Scientist: The surface our nanobody covers is a largely hydrophobic stretch of strands and bordering loops on a reductase C-terminal domain-containing protein from a Gammaproteobacteria bacterium.

The target is: MPWFWSDQFDLKLVIVGVSHGYDTVILRGAPASRSFSACYLRGGELIAIDTVNAPKDQMAARKLIAAHVRPSPDKLADPAIPLKDTF

The starting nanobody is: QVQLVESGGGLVQAGGTLKLSCAASGSSIIDLAMAWYRQAPGKQRELVASILRAGITFYADSVKGRFTISKDNAENTLYLRMNSLKPEDTAVYYCKADAVYGGTAGSYWGQGTQVTVSS

The predicted pose of the binder on its target:
Amino acid sequence: MPWFWSDQFDLKLVIVGVSHGYDTVILRGAPASRSFSACYLRGGELIAIDTVNAPKDQMAARKLIAAHVRPSPDKLADPAIPLKDTF
Amino acid sequence: QVQLVESGGGLVQAGGTLKLSCAASGSSIIDLAMAWYRQAPGKQRELVASILRAGITFYADSVKGRFTISKDNAENTLYLRMNSLKPEDTAVYYCKADAVYGGTAGSYWGQGTQVTVSS
């Protein structure tokens, strides 16, 4: 699973997976907090994640995308629920 | 491979407006995280603005409220609209793209476009 990280200001951005063809984006956290993740879904499958200052989501992302998991949107949108517990 | 070509730079008086363009090829910008950087003579390259794959934007404090980063997916082009320009904004402006595609990942840079703001 390909991924890339970049420092942007005080933001640690990690982009994981190819987002092409997504139909839904679900945010975990608020961008104003400077700690959040953008989760890309296609047909209910998690295909990519952008993490910003979100090390727990970052560490989980590659494995979950590679496993083609289908998280519950409501759980996915709740940053208090670890990614591994959303599907 | 992603290729990036900047344009729209030039000489402008303080208080003026410019719109920079970064035409992308080799990939759709929907799939890219993108940013504008700038480098003034004798200084390190600094991040100006960025836009994530989801369209979320971030700005350096020195440009907040004056600059706007945006994408035009139909034209496959990234923009930087610069209002209320100051002499301190004088720099070469570079477009950057971060791509994760086909099992590879990397950063791609344009060649830069000069912006000069006279007092």
């Amino acid at each position: 699973m390909p991924w890339f990280w970049s420092d942007q200001f005080d933001l640690k951005l990690v982009i994981v997976g190819v987002s092409h063809g997504y139909d839904t984006v679900i945010l975990r956290g608020a961008p104003a907090s400077r700690s959040f993740s953008a989760c890309y879904l296609r047909g209910g499958e998690l295909i990519a994640i952008d993490t910003v200052n979100a090390p727990k989501d970052q560490m989980a992302a590659r494995k979950l995308i590679a496993a083609h998991v289908r998280p519950s949107p409501d759980k996915l949108a709740d940053p208090a629920i670890p990614l591994k517990d959303t599907f | 491979q992603v290729q990036l070509v900047e344009s729209g730079g030039g000489l402008v008086q303080a208080g003026g407006t410019l719109k920079l363009s970064c035409a992308a090829s080799g990939s759709s910008i929907i799939d890219l995280a993108m940013a504008w950087y700038r480098q003034a003579p004798g200084k390190q390259r600094e991040l100006v603005a960025s836009i994530l794959r989801a369209g979320i934007t971030f700005y350096a404090d020195s440009v907040k409220g004056r600059f706007t980063i945006s994408k035009d997916n139909a034209e496959n082009t990234l923009y930087l609209r610069m209002n209320s320009l100051k002499p301190e904004d004088t720099a070469v402006y570079y477009c950057k793209a971060d791509a994760v595609y086909g099992g590879t990942a990397g950063s791609y840079w344009g060649q830069g476009t000069q912006v000069t703001v006279s007092s």

Colleague: Numbering runs sequentially along each chain, without antibody conventions. All structures and binding effects here come from prediction, not laboratory measurement.

Scientist: Is the variant with binder substitutions S28N, D98L and G103D an improvement over the start?

Colleague: Yes, a predicted improvement, and it becomes the incumbent, our best design so far. In CDR3, D98 touched the target's F4, while L98 also reaches W3 and I15. Leucine plausibly suits that greasy patch better than a charged carboxylate. Neither N28 nor D103 makes lasting contact. The pose also shifts, bringing binder F58 against target R34 and binder V100 against target V18, so leucine cannot take sole credit.

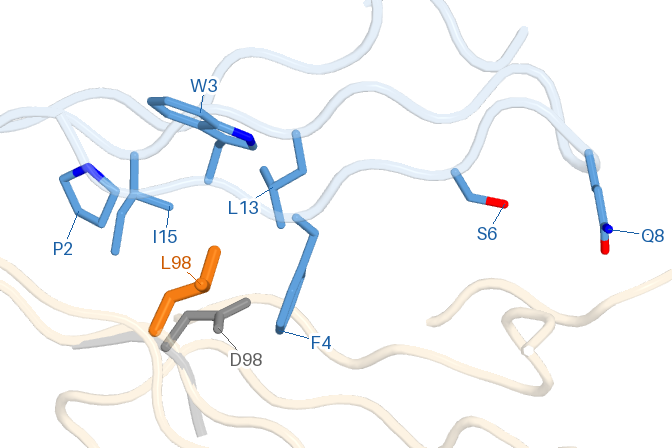
D98L near target W3, F4 and I15, with the old side chain gray, the new one orange and target residues blue. Throughout, dashed lines are the polar contacts of just the one model drawn; only those that persist from model to model count as bonds in the text.

Scientist: Could R53M, F58S, A99V and G106K cost the binder some grip?

Colleague: Yes, the predicted grip loosens sharply, and no reliable pose emerges. In the incumbent's CDR2, R53 forms a salt bridge with target D50, hydrogen-bonds to the G17 backbone and lies against I15, S19 and Y40. Methionine can supply neither polar interaction. Serine also removes the F58 ring from target L11, R34, F36 and V52, so either loss could matter.

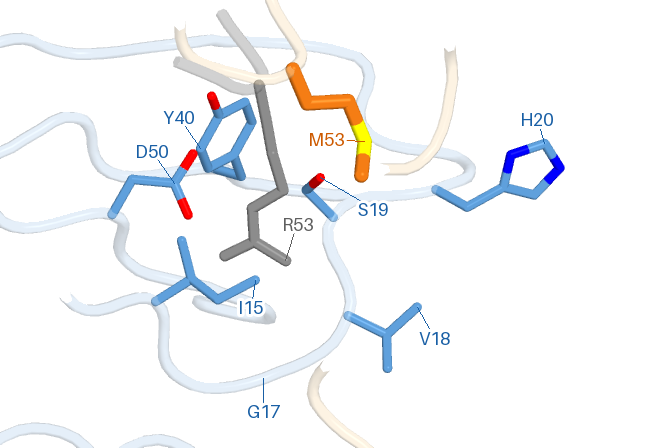
R53M near target G17, Y40 and D50.

Scientist: Does the variant with D31S, L52F and A97P show enhanced affinity?

Colleague: No, predicted affinity is greatly diminished, with no dependable placement. The binder's D31, in CDR1, hydrogen-bonded to target H20, and its L52 nestled against target L13 and F36. Serine may fall short, phenylalanine may crowd its site, and proline could distort CDR3 even though A97 had no lasting contact.

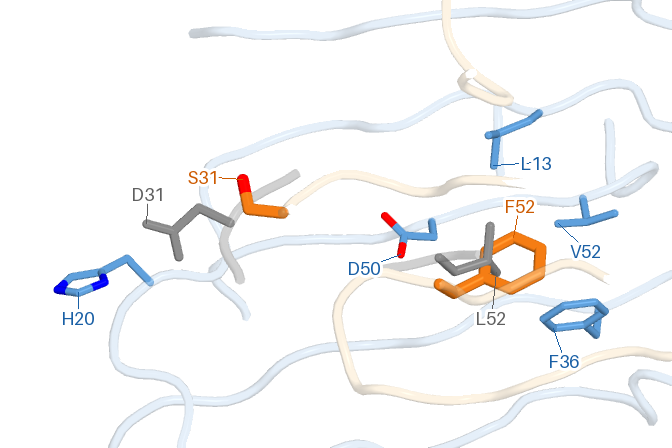
L52F and D31S near target L13, F36 and H20.

Scientist: Is binding preserved with R53L, L98F and A105D?

Colleague: No, predicted binding is much reduced, and the docking is uncertain. Leucine cannot pair with target D50 as R53 did. The other substitutions put a bulkier group by the target's W3, F4 and I15, and a charge where A105 touched its nonpolar P2.

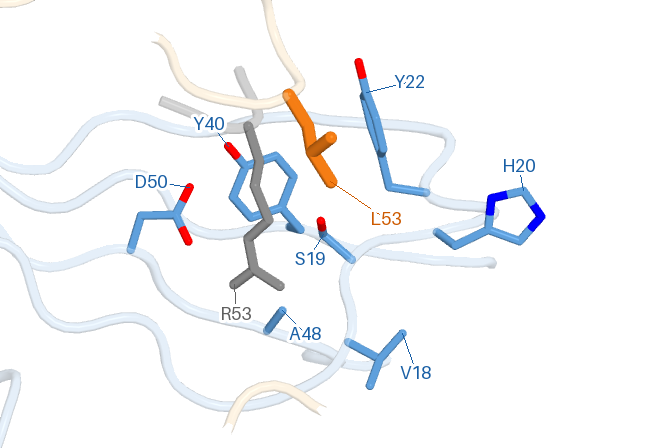
R53L near target S19, Y40 and D50.

Scientist: If we make L98F, A99M and A105F, do we lose affinity?

Colleague: Yes, predicted affinity falls. F98 keeps target F4 but loses W3 and I15. F105 meets target I15 instead of P2, while M99 only grazes I15, as alanine did. I infer that fit matters more here than added hydrophobic bulk.

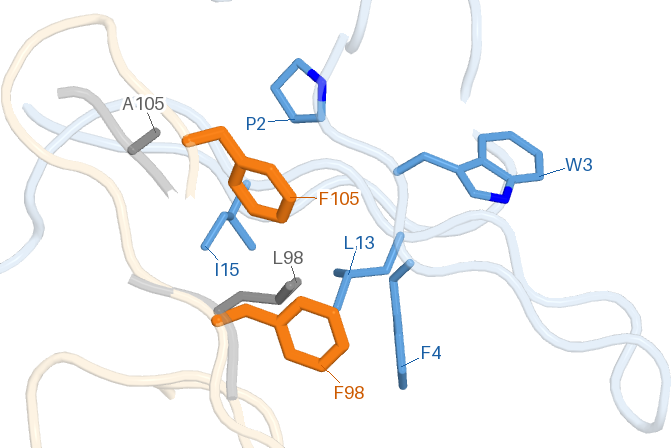
L98F and A105F near target P2, W3, F4 and I15.

Scientist: Suppose D31N, I56R, F58K and G102S were present. Would this be a poorer binder?

Colleague: Yes, a far poorer one by prediction, with no trustworthy pose. The binder's I56 covered target L27, P31 and F36, with F58 alongside. Two positive charges there, near target R34, probably suit the surface badly, though the simultaneous changes beside target H20 and V18 cloud the cause.

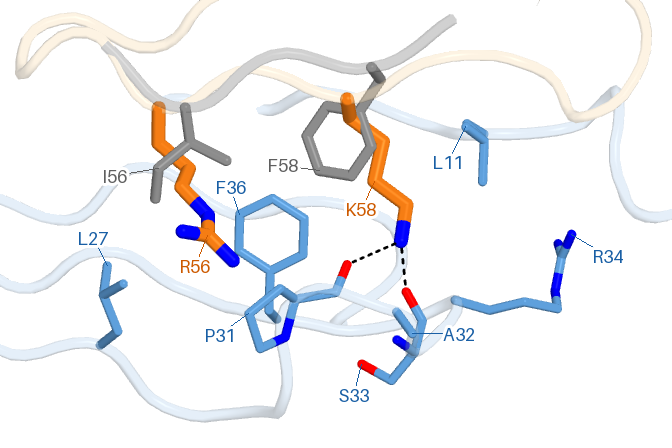
F58K and I56R near target L27, R34 and F36.

Scientist: Is the variant with A33S, L52P and Y59L an improvement over the incumbent?

Colleague: No, it's a large predicted step backward, and its position is unresolved. Proline may bend CDR2 and give up leucine's contact with target L13 and F36. Serine adds polarity where A33 touched target F4. Y59 bonded to target R34 through a backbone hydrogen bond, so that substitution is harder to interpret.

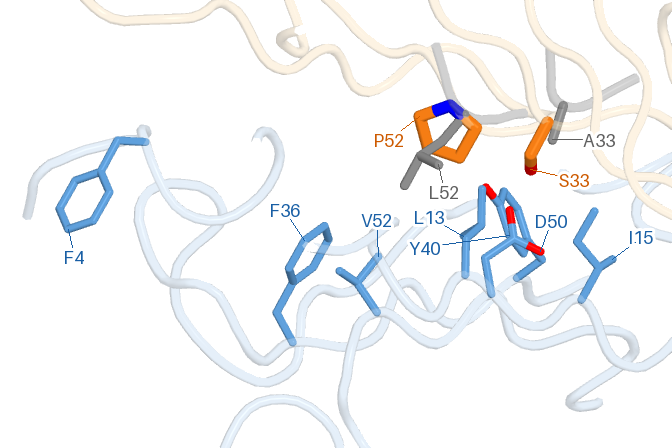
L52P and A33S near target L13, F36 and F4.

Scientist: Could R53N, A54L and L98M weaken the hold?

Colleague: Yes, the modelled hold loosens greatly, leaving no convincing arrangement. Asparagine is neutral and short, so it cannot reproduce R53's salt bridge. The variant also enlarges A54, which sat against target V25 and Y40, and swaps branched L98 for a more flexible chain. Their separate effects are unknown.

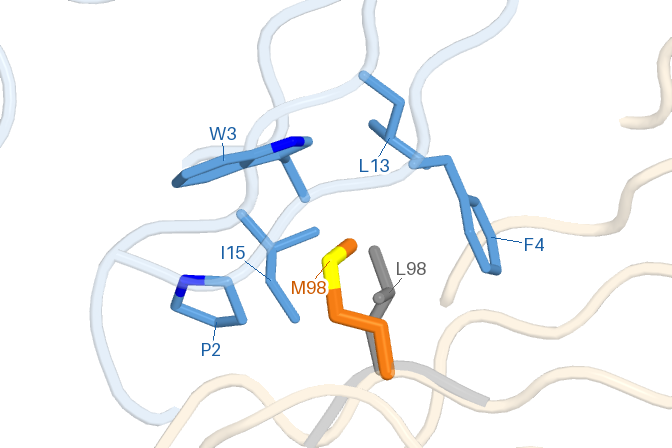
L98M near target W3, F4 and I15, with the variant laid onto the earlier design's pose.

Scientist: Do I56A, Y59L and G106F enhance affinity?

Colleague: No, computed affinity is greatly diminished. A56 retains target F36 but loses L27 and P31, suggesting that a methyl group covers too little. L59 loses the backbone hydrogen bond to target R34. F106 finds no lasting partner, where glycine brushed target P2.

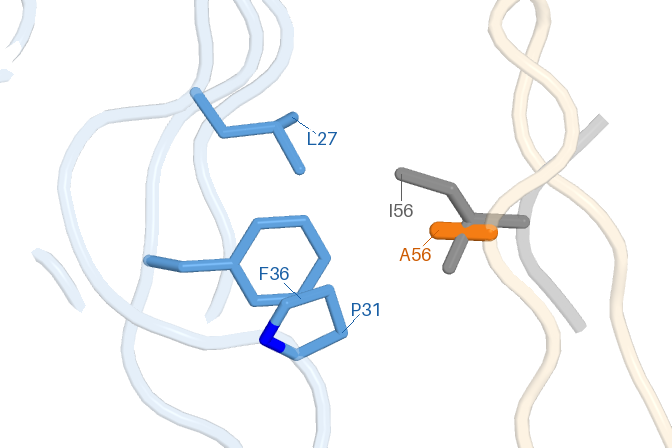
I56A near target L27, P31 and F36.

Scientist: Does binding survive L52A, I56F, Y59R and K96F?

Colleague: No, predicted binding drops steeply, and the pose is doubtful. The binder's L52 and I56 both met target F36, and shrinking one while enlarging the other may spoil that fit. R59 also brings positive charge near target R34, while F96 replaces a lysine that lay against target F4.

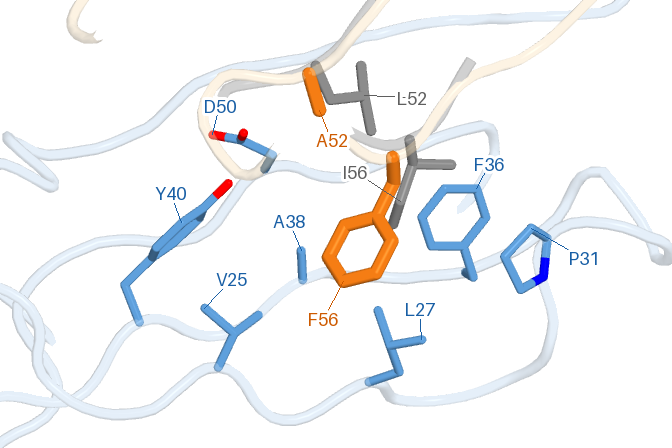
I56F and L52A near target L27, P31 and F36.

Scientist: If we make L52N, R53V, L98E and G106E, does affinity suffer?

Colleague: Yes, predicted affinity falls a long way, without a credible pose. Valine removes the charge that paired with target D50, while N52 and E98 put polar groups where leucines met hydrophobic surface. E106 adds charge near target P2. Several mismatches could be adding up.

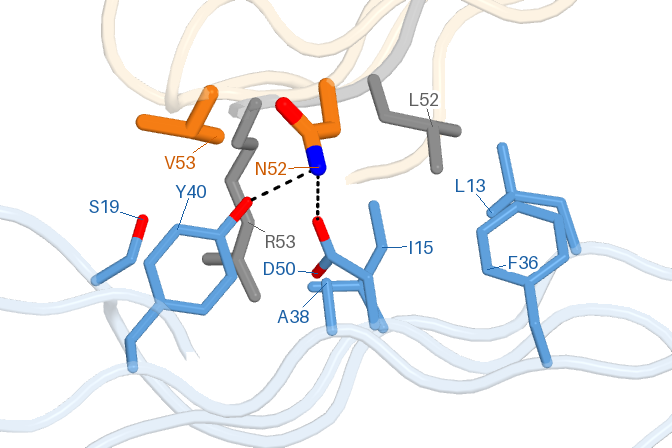
R53V and L52N near target L13, F36 and D50.

Scientist: Suppose we had R53F, I56N and V100A. Would the binder be poorer?

Colleague: Yes, it is expected to be far poorer, and cannot be placed reliably. Phenylalanine offers arginine's bulk without its charge or hydrogen-bond donors. N56 is polar where isoleucine met target L27, P31 and F36, and A100 trims a valine that touched target I15, G17 and V18.

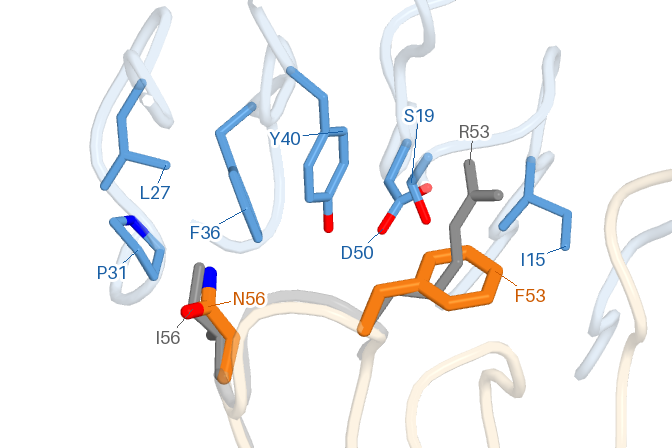
R53F and I56N near target D50, L27 and F36, with the variant laid onto the earlier design's pose.

Scientist: Is the variant with A54L, F58G and Y59T an improvement?

Colleague: No, it's a major predicted step backward. L54 keeps alanine's contacts with target V25 and Y40 and adds Y22. But G58 merely skims target P31 and F36, and T59 loses the hydrogen bond to target R34. The pose shifts, binder R53 leaves target S19 and Y40, and binder K64 is no longer near the like-charged R34. Losing the ring at 58 probably outweighs any gains.

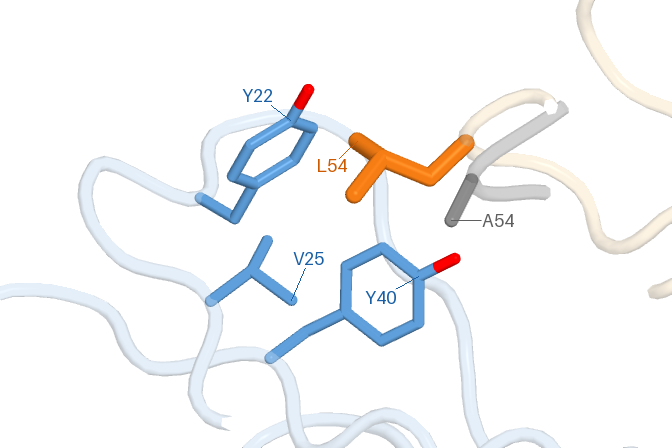
A54L near target Y22, V25 and Y40.

Scientist: Could S50A, A54N, I56L and G106L cost some grip?

Colleague: No, the predicted grip tightens, and this variant becomes the incumbent. N54 keeps target V25 and Y40, including the backbone hydrogen bond to Y40. L56 holds target P31 and F36 but gives up L27, while binder F58 gains P31. Binder position 50 goes from grazing target L11 to grazing F4, and 106 still just brushes P2. These small changes don't clearly explain the gain.

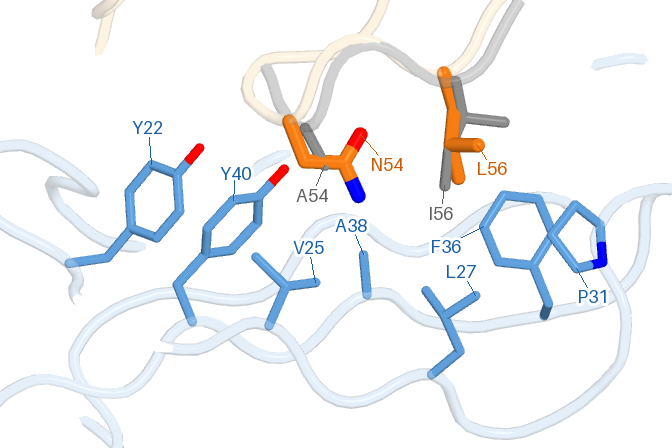
A54N and I56L near target V25, Y40, P31 and F36.

Scientist: Does the variant with L52I, R53V and G102M show enhanced affinity over this incumbent?

Colleague: No, predicted affinity is sharply diminished, and no clear pose forms. Isoleucine stays hydrophobic beside target L13 and F36, and G102 had only slight contact with target V18. Losing R53's polar interactions is the likeliest cause, though it isn't isolated.

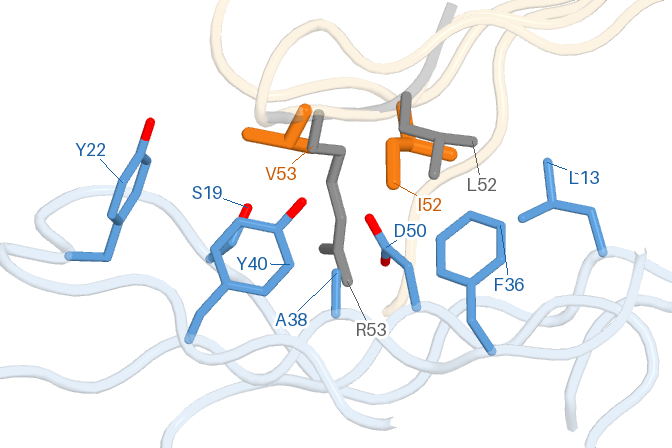
R53V and L52I near target L13, F36 and D50.

Scientist: Is binding preserved with D31Y, R53F, L106V and S107M?

Colleague: No, computed binding is greatly reduced, with uncertain placement. Aromatic rings replace both the aspartate that bonded to target H20 and the arginine that paired with target D50, plausibly removing two polar anchors. Binder positions 106 and 107 had little or no contact to lose.

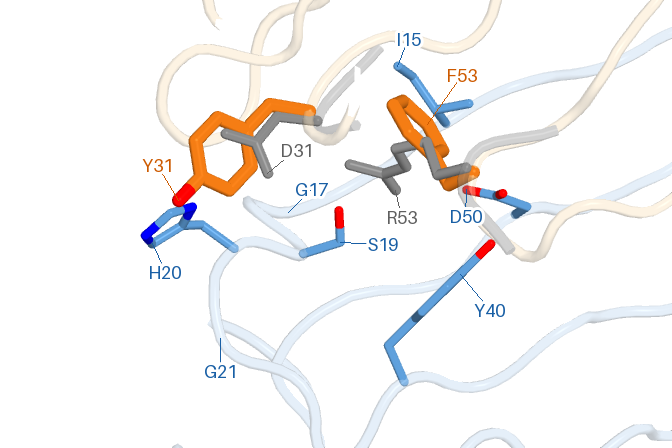
R53F and D31Y near target H20 and D50, with the variant laid onto the earlier design's pose.

Scientist: If we make L52N, R53Q and Y59W, do we lose affinity?

Colleague: Yes, predicted affinity falls heavily, again without a dependable pose. Glutamine can donate hydrogen bonds but cannot form a salt bridge with target D50. N52 puts an amide by hydrophobic target L13 and F36, and W59 might disturb the backbone bond to target R34.

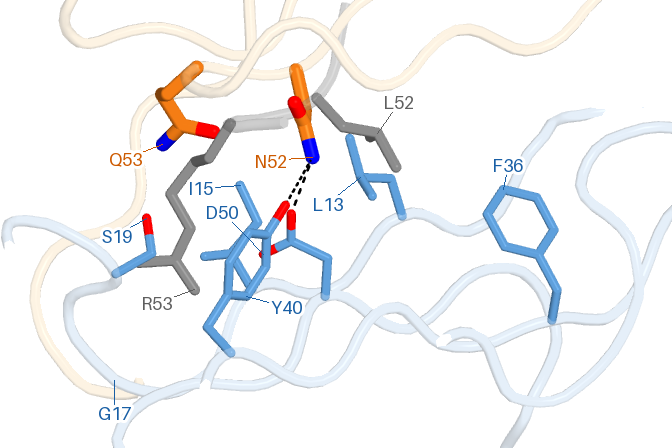
R53Q and L52N near target L13, F36 and D50.

Scientist: Which design comes out best overall?

Colleague: The incumbent carrying S28N, S50A, A54N, I56L, D98L, G103D and G106L. It is predicted to bind far better than the start, with a confidently modelled interface.

Its sequence is: QVQLVESGGGLVQAGGTLKLSCAASGSNIIDLAMAWYRQAPGKQRELVAAILRNGLTFYADSVKGRFTISKDNAENTLYLRMNSLKPEDTAVYYCKALAVYGDTALSYWGQGTQVTVSS

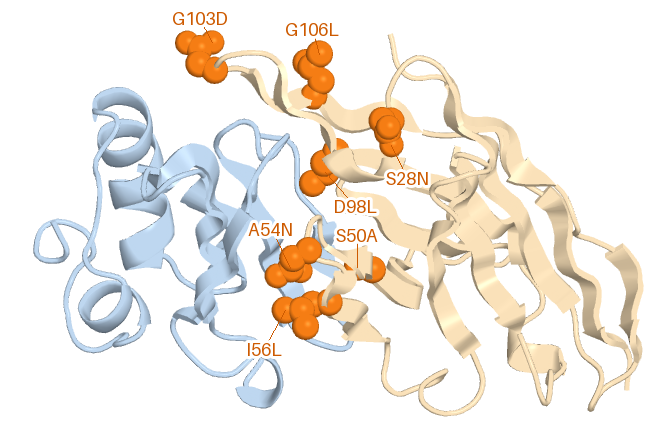
The final complex, with the target pale blue, the binder pale orange and side chains that differ from the start as orange spheres.

Scientist: So what does this target want from a binder?

Colleague: The predictions favor hydrophobic side chains of the appropriate size around a buried-looking charge pair, binder R53 with target D50. Every variant replacing R53 or L52 fares far worse, although none changes either alone. Around target F36, they favor leucine at binder 52, leucine or isoleucine at 56 and phenylalanine at 58. In CDR3, L98 suits target W3, F4 and I15, with V100 covering I15, G17 and V18.

The favored design also keeps hydrogen bonds from binder D31 to target H20, N54 to Y40 and Y59 to R34, the latter two involving backbone. Its framework helps too, with L47 against target F9 and L11, and Y37 and E46 bonding to target W5 and Q8. Since substitutions come in groups, each preference is an inference, but the predictions argue against neutralizing binder position 53, putting charged or tiny side chains at 56 and 58, and adding bulk to CDR3 merely because it is hydrophobic.